Designing a minibinder for a DUF302 domain-containing protein

The target is a DUF302 domain-containing protein from a Thermoprotei archaeon.

Target sequence: MRITKTFSIKGDAEKVFDYLVEYFTFKLEFPYRIRRVIPYDIENIFIPKTIIFERGSGMASFTGARIEKCKTTLRVTLVLKPEGEVLVTCDYDVKTYGTSLASDIAILKKEAEDMVKYIVESGV

Starting binder: NDKLEKLQRKLYKRFEKLLKNPNATKEDFEKLLREQIKEVEADLDDEDSKILAAALKKALDAISKGAKTKEEIHHLFISALALFFAKKYSKNQ

Predicted structure:
Amino acid sequence: MRITKTFSIKGDAEKVFDYLVEYFTFKLEFPYRIRRVIPYDIENIFIPKTIIFERGSGMASFTGARIEKCKTTLRVTLVLKPEGEVLVTCDYDVKTYGTSLASDIAILKKEAEDMVKYIVESGV
Amino acid sequence: NDKLEKLQRKLYKRFEKLLKNPNATKEDFEKLLREQIKEVEADLDDEDSKILAAALKKALDAISKGAKTKEEIHHLFISALALFFAKKYSKNQ
């Protein structure tokens, strides 16, 4: 199952990065782990272009558990625009067997929409 | 791995509480990080614990040397977590 959502967020890019990491790793019932950051700069304060998050298990995907428990790779890409705009793309790759249900797609889309709500509410 | 995840969540909850406390000082954040570094090093004796402790030490140093606002402290903490994960995955390849 592949889902892509892109959002335009007005705000400081460091705050957008901080809050999205916070949202996906600490604020969800089924949180993600950061698997990778790209590019990676350990010498300075940095804002990566891409963060790869991971959650769930192949076992949960195989047994048809709740979509949030299924093995998921979430690629989040940040594009910094002039005048304090940040484009955030959430690209979900969820391992499923069989037909993608509309209810499962809606859950993941809502999760991405709630990320934006969290960032805006935290950074206002 | 469950133990490390629980420790990270405990650390985050304590950090969040300080961020929301209007009376919290820079020294309160430094004390929290020092305590958490000791706990990480004492409770976990593996490579992931060493990487996490090193990331928190780097955040503590950066906060002590120049952080002036809670926003700067928040960013340094989140960056330390991202650094930890990035190093963890680079070593596990």
């Amino acid at each position: 199952m592949r889902i892509t959502k892109t959002f335009s967020i007005k705000g400081d890019a460091e705050k957008v990065f901080d809050y999205l990491v916070e949202y996906f790793t600490f604020k969800l019932e089924f949180p993600y782990r950061i698997r990778r950051v790209i590019p990676y700069d350990i010498e300075n304060i940095f804002i990566p272009k891409t963060i790869i998050f991971e959650r769930g298990s192949g076992m949960a995907s195989f047994t048809g558990a709740r979509i949030e428990k299924c093995k998921t790779t979430l690629r989040v890409t940040l594009v910094l625009k002039p005048e304090g705009e940040v484009l955030v793309t959430c690209d979900y790759d969820v391992k499923t067997y069989g037909t993608s249900l509309a209810s499962d797609i809606a859950i993941l889309k809502k999760e991405a929409e709630d990320m934006v709500k969290y960032i805006v509410e935290s950074g206002v | 791995n469950d133990k490390l995840e629980k420790l990270q969540r405990k650390l985050y909850k304590r950090f969040e509480k300080l961020l929301k406390n209007p009376n919290a000082t820079k020294e309160d954040f430094e004390k929290l990080l020092r305590e958490q570094i000791k706990e990480v090093e004492a409770d976990l004796d593996d490579e992931d614990s060493k990487i996490l402790a090193a990331a928190l030490k780097k955040a503590l140093d950066a906060i002590s040397k120049g952080a002036k606002t809670k926003e700067e402290i928040h960013h340094l903490f989140i960056s330390a977590l991202a650094l930890f994960f990035a190093k963890k995955y680079s070593k596990n390849q």

All structures and changes in binding described here come from computation, not from experiment.

The first round tests R9K+Y12H in the binder's first helix. Arg9 rests on target Pro31, while Tyr12 lies against target Glu22, Phe26 and Lys27, hydrogen-bonding to the two charged residues. Predicted affinity falls sharply, and the starting design remains the baseline. The variant has no reliable pose. Histidine may be too short to replace tyrosine here, but either mutation could be responsible.

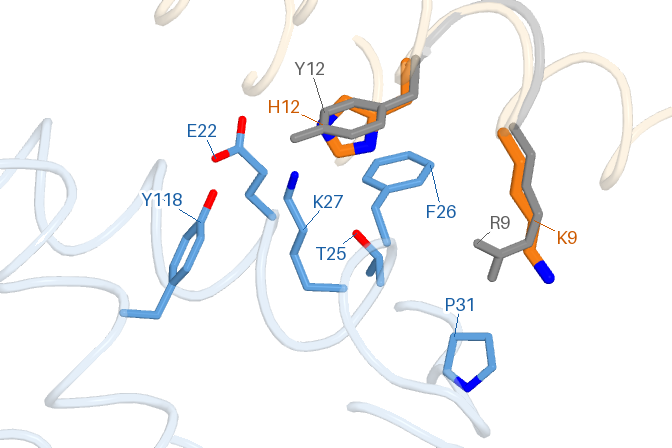
R9K+Y12H laid onto the baseline pose near target Glu22, Phe26, Lys27 and Pro31, with old side chains gray, new ones orange and target residues blue. These views use one predicted model apiece and draw its polar contacts as dashes; the description keeps to bonds found in a majority of the models.

Round 2 combines K17A+A82V. Binder Lys17 has no lasting contact with the target, and Ala82, in the fourth helix, only grazes target Phe17, Val21's neighbor Ile34 and Val37. Computed binding goes up, and the pair enters the baseline. Val82 packs against target Phe17, Val21 and Val37, while binder Ile78 leaves Phe17 and Ala17 stays off the interface. Better filling of a hydrophobic hollow is a likely explanation, though valine is not tested alone.

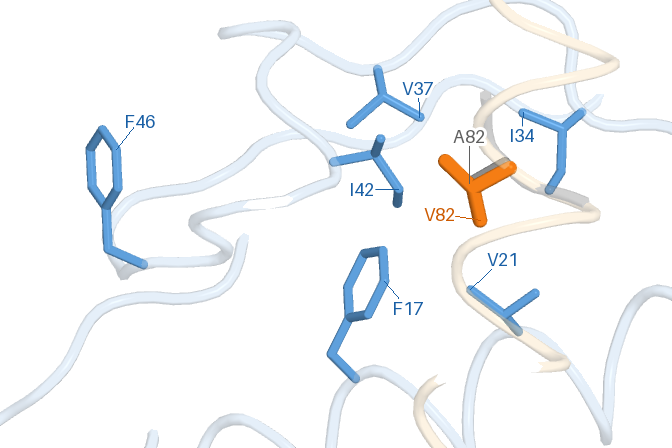
A82V among target Phe17, Val21, Ile34 and Val37.

Next comes R9L+E16V. Binder Arg9 hydrogen-bonds to the backbone of target Thr25 and touches Pro31, and binder Glu16 forms a salt bridge with target Lys27. The variant is a far poorer predicted binder and is dropped. Its placement on the target is uncertain. Neither aliphatic side chain can supply the polar interaction it replaces, which may explain the loss.

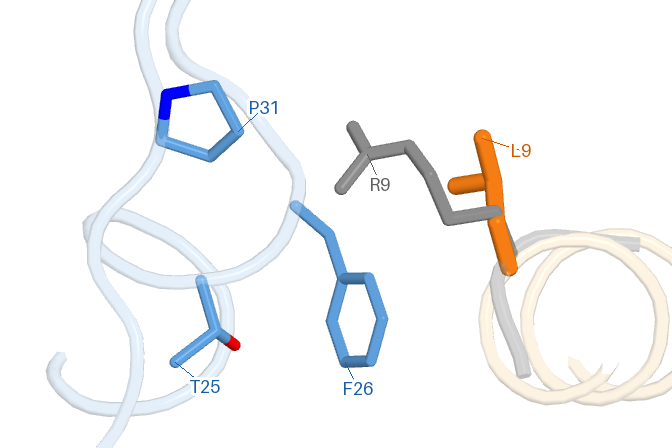
R9L beside target Thr25, Phe26 and Pro31.

In E16L+K58Y, the binder's Glu16 pairs with target Lys27, and its Lys58, in the third helix, brushes target Glu43. The pair is predicted to impair binding and is not kept. Leu16 only skims target Glu22 and Lys27, and Tyr58 stays marginal at Glu43. The missing salt bridge is a plausible cause, although the two effects cannot be separated.

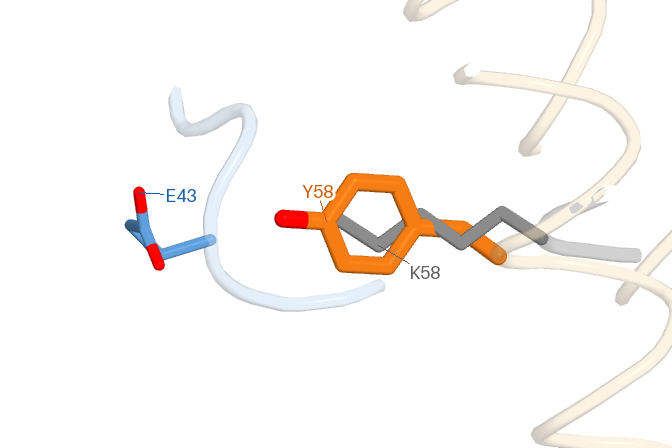
K58Y near target Glu43.

Round 5 makes the single mutation Y12K, at the binder tyrosine that spans target Glu22, Phe26 and Lys27. Predicted affinity falls steeply, so Tyr12 stays. No dependable pose emerges. Lysine could in principle pair with Glu22, but it lacks a ring to set against Phe26 and brings positive charge toward Lys27. The site seems to need tyrosine's combination of flat surface and hydroxyl group.

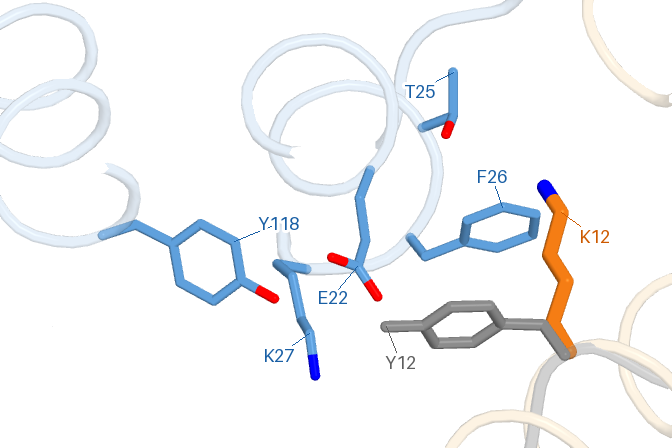
Y12K laid onto the baseline pose beside target Glu22, Phe26 and Lys27.

E71D+Q93N shortens binder Glu71, which leans on target Lys15, and the terminal Gln93, which brushes target Arg36. The combination is predicted to be neutral, leaving the baseline as it is. Asp71 gains a salt bridge with Lys15, and Asn93 a hydrogen bond to target Arg35. Such peripheral bonds may gain little over the interactions with water that they replace.

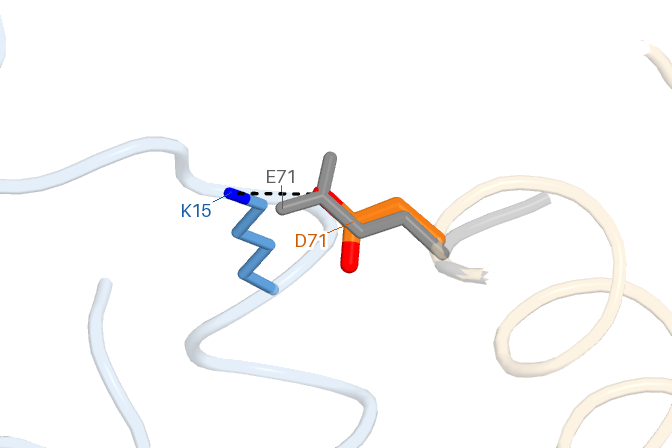
E71D next to target Lys15.

V82L enlarges the binder side chain seated on target Phe17, Val21 and Val37. Computed binding goes down a long way, and valine is retained. Leu82 still touches Phe17 but trades both valines for target Pro48. Leucine is apparently too long or wrongly shaped for the hollow, so hydrophobicity alone is not enough.

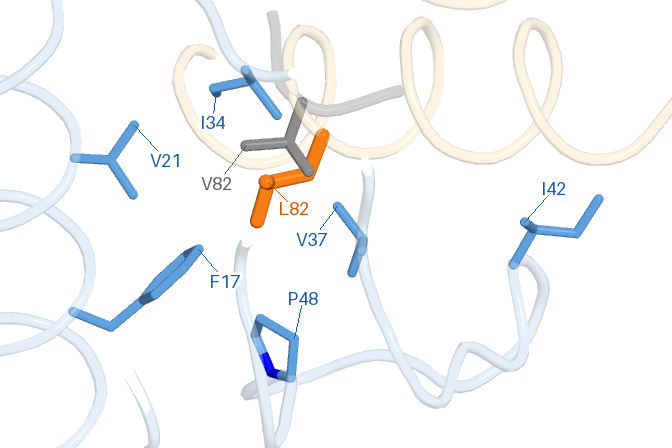
V82L among target Phe17, Val21, Val37 and Pro48.

Round 8 introduces I78R where binder Ile78 lies on target Asp18 and Val21. The mutation is predicted to be deleterious and is set aside. Arg78 contacts target Asp18 and Tyr19 and forms a salt bridge with Glu22, but the pose shifts. Other packing rearranges, and binder Tyr12 loses its hydrogen bond to target Lys27. Accommodating the long, charged side chain probably costs more than the salt bridge returns.

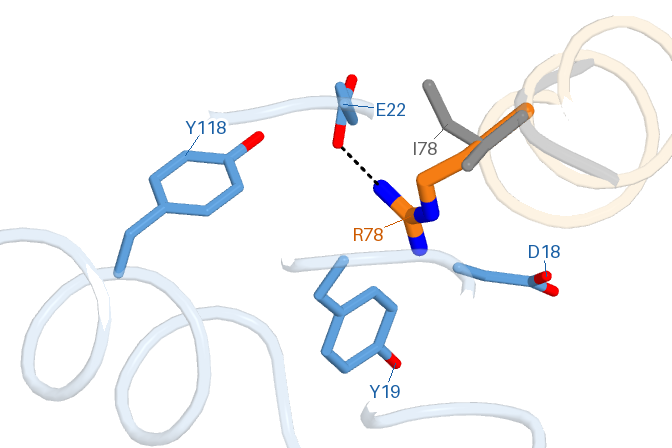
I78R near target Asp18, Tyr19 and Glu22, with the old binder laid onto the new pose.

A86T alters a binder alanine that sits against target Tyr40. Predicted affinity rises, and Thr86 joins the baseline. The threonine only grazes target Val37, while binder Phe85 gains contact with target Arg33 and binder Val82 loses touch with target Val21. These exchanges offer no clear explanation for the gain.

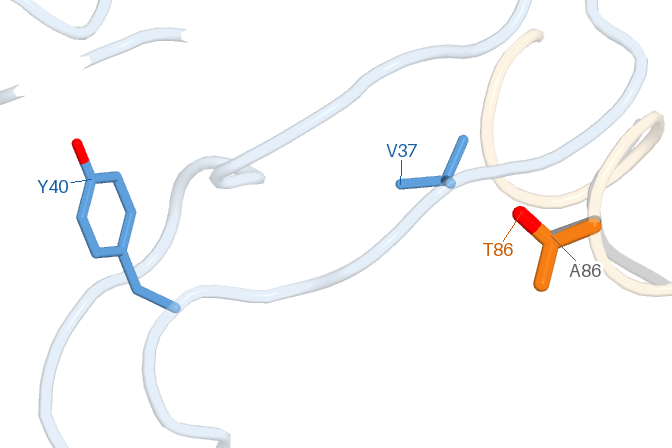
A86T with target Val37 and Tyr40.

K91R follows, in the binder's C-terminal tail, where Lys91 makes no persistent target contact. The variant is a better predicted binder and becomes the baseline. Arg91 is equally detached, but the pose shifts: binder Arg9 hydrogen-bonds to the backbone of target Tyr32, and binder His74 and His75 pack against target Glu22 and Lys15, respectively. Other contacts lapse, including binder Ile78 with target Val21. Any benefit appears to be indirect.

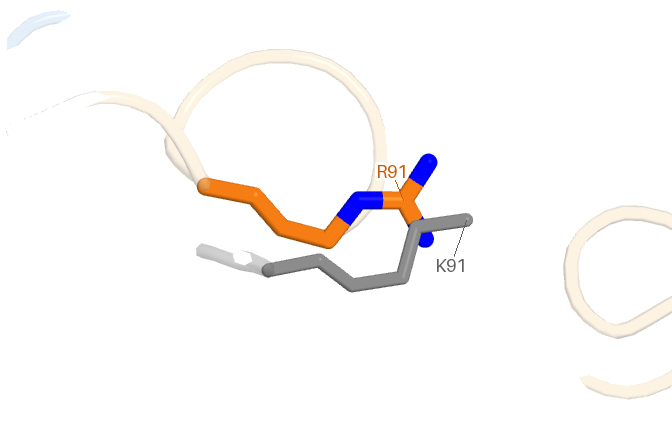
K91R, with the old binder laid onto the new pose and no target residue close enough to draw.

Round 11 tries K87I, at a binder lysine now resting on target Ile45. Computed binding is essentially unchanged, and the lysine stays. Ile87 makes no sustained contact, binder Ser90 meets target Pro39, and binder Tyr89 leaves target Arg35. The contact at position 87 seems dispensable.

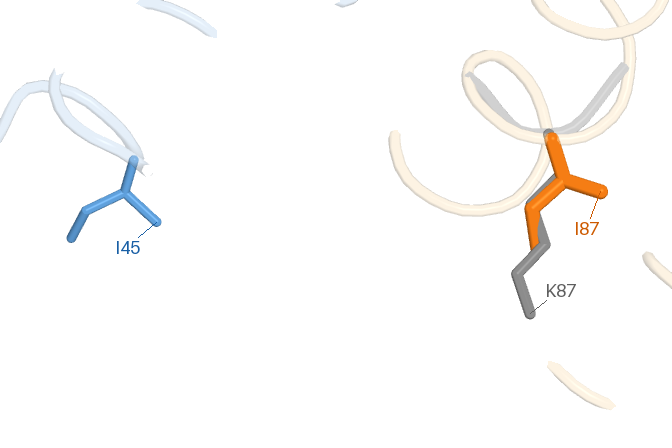
K87I near target Ile45.

E71K reverses the charge of binder Glu71, which at this stage just reaches target Tyr19. Predicted affinity holds about level, and the mutation is not adopted. Lys71 lightly touches target Glu121, Ser122 and Gly123. Together with the aspartate variant, this suggests that charge matters little at this position.

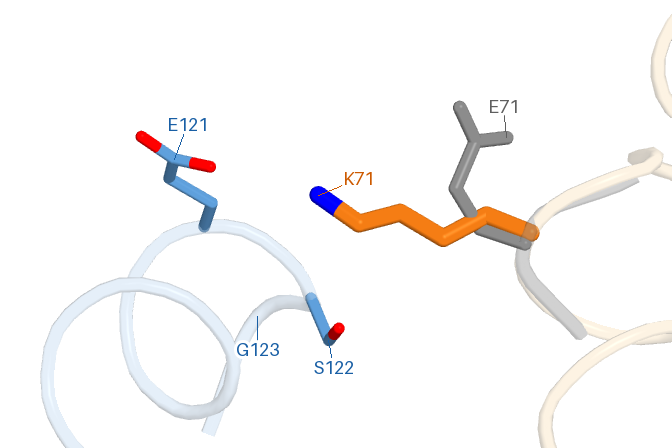
E71K near target Glu121, Ser122 and Gly123.

Round 13 pairs Q8M+L83S. Binder Gln8 skims target Phe26, and binder Leu83 packs against target Phe46. The pair is predicted to improve binding, and both mutations are carried forward. Met8 remains marginal at Phe26, and Ser83 has no stable target contact. The contacts do not account for the gain, though they suggest that packing on Phe46 is not essential.

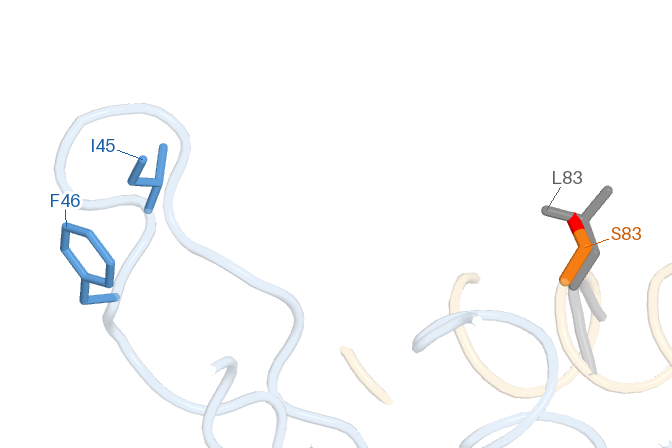
L83S beside target Ile45 and Phe46.

R9Y+Y12Q changes binder Arg9, at the target's Thr25 backbone and Pro31, and binder Tyr12, again bonded to target Glu22 and Lys27 and lying on Phe26. Computed binding goes down markedly, and the baseline stands. The binder adopts a different pose, with both new residues on target Arg33 and Gln12 hydrogen-bonded to the backbone of target Ile34. As in the earlier Tyr12 variants, the original arrangement seems hard to hold without that tyrosine, though R9Y may contribute.

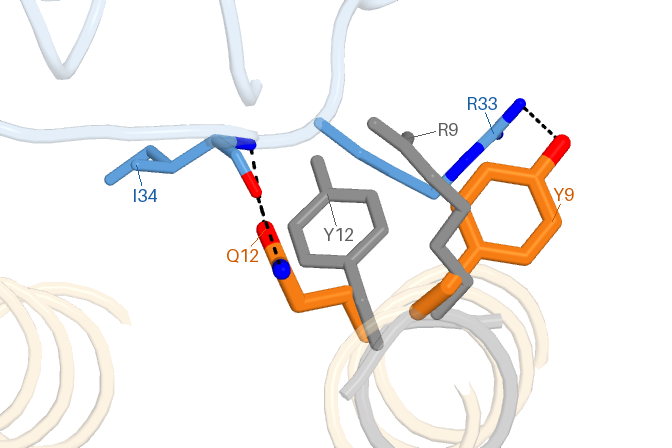
R9Y+Y12Q by target Arg33 and Ile34, with the old binder laid onto the new pose.

In R9L+I78N, the same binder arginine is replaced along with Ile78, now lying on target Asp18 and Glu22. The pair is predicted to be strongly deleterious and is discarded. Leu9 loses steady contact. Asn78 keeps isoleucine's partners and adds a hydrogen bond to the Asp18 backbone, but binder His75 loses its own bond to Asp18 and its packing on target Tyr19. The new bond probably cannot offset these losses, which neither mutation can be assigned alone.

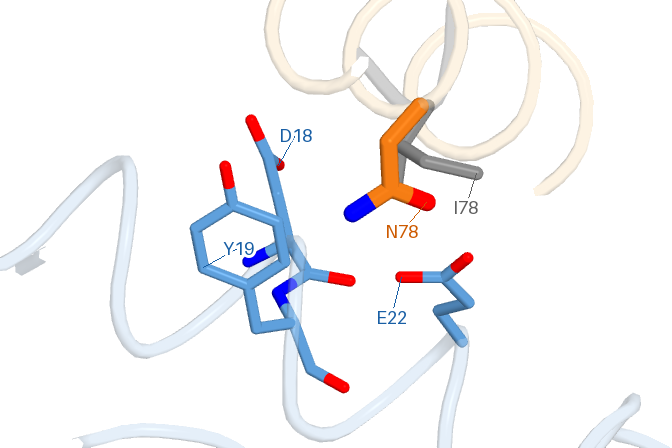
I78N beside target Asp18, Tyr19 and Glu22.

Round 16 tests L81K, at a binder leucine packed against target Phe26. Predicted affinity falls heavily, so Leu81 is kept. Lys81 finds no lasting partner. Binder Arg9 moves onto Phe26, while binder Glu5 and Thr86 leave target Arg33 and Val37, respectively. A charged side chain is probably a poor substitute for leucine's nonpolar cover of the aromatic ring.

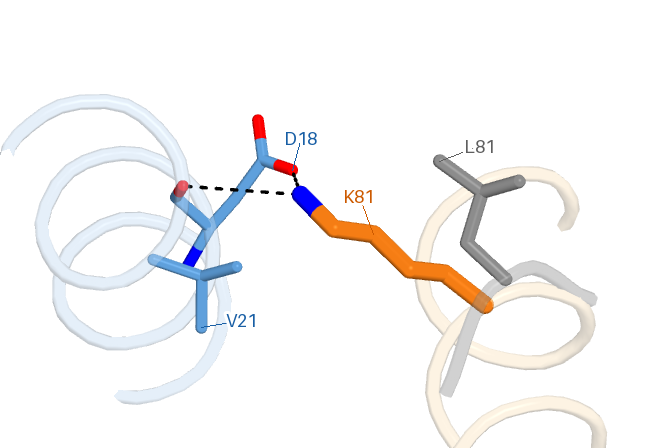
L81K near target Asp18 and Val21.

S90A removes the hydroxyl from binder Ser90, which touches target Pro39. The mutation is predicted to be neutral and is not taken up. Ala90 makes the same contact, suggesting that the hydroxyl adds little.

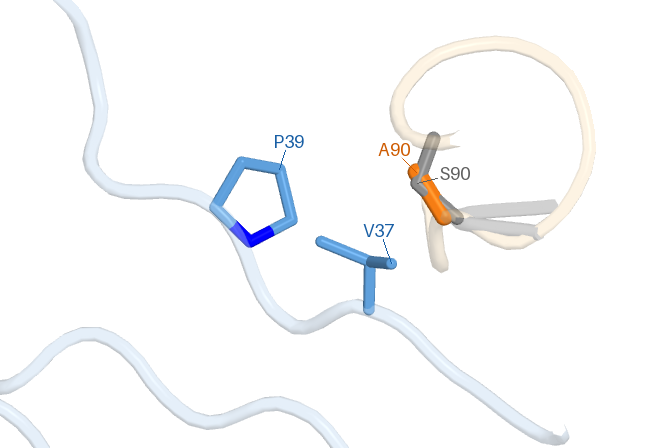
S90A with target Val37 and Pro39.

The best design is the baseline from round 13, carrying Q8M+K17A+A82V+L83S+A86T+K91R. It is a far better predicted binder than the starting design, and its interface is modelled with confidence.

Final binder: NDKLEKLMRKLYKRFEALLKNPNATKEDFEKLLREQIKEVEADLDDEDSKILAAALKKALDAISKGAKTKEEIHHLFISALVSFFTKKYSRNQ

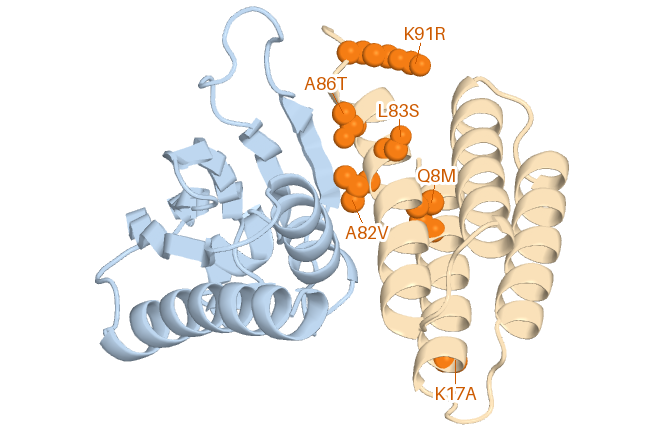
The final complex, with the target pale blue, the binder pale orange and side chains that differ from the start shown as orange spheres.

For this target, the predictions favor a closely fitted nonpolar patch on the binder's fourth helix. Position 82 suits valine, but not the larger leucine, against target Phe17 and Val21. Leu81 covers target Phe26, and Ile78 lies along target Asp18 and Glu22; positive charge is disfavored at both positions. Binder Phe85 extends the patch over target Val21, Phe26 and Ile34, and binder Tyr89 lies along the target strand from Ile34 to Val37, with a backbone hydrogen bond to Val37. Binder His74 and His75 hydrogen-bond to target Glu22 and Asp18, respectively. These aromatic residues and histidines were never varied, so their importance is inferred from structure alone.

On the binder's first helix, the predictions favor Tyr12 against target Glu22, Phe26 and Lys27, as every variant replacing it fares far worse. Arg9 at the target's Thr25 backbone and Glu16 opposite target Lys27 also appear worth keeping, although each was changed only in combination. Binder positions 71, 87, 90 and 93 tolerate the substitutions tried. The modelled results argue against giving up well-fitted packing for an extra salt bridge or hydrogen bond, since no variant whose new side chain adds one comes out ahead.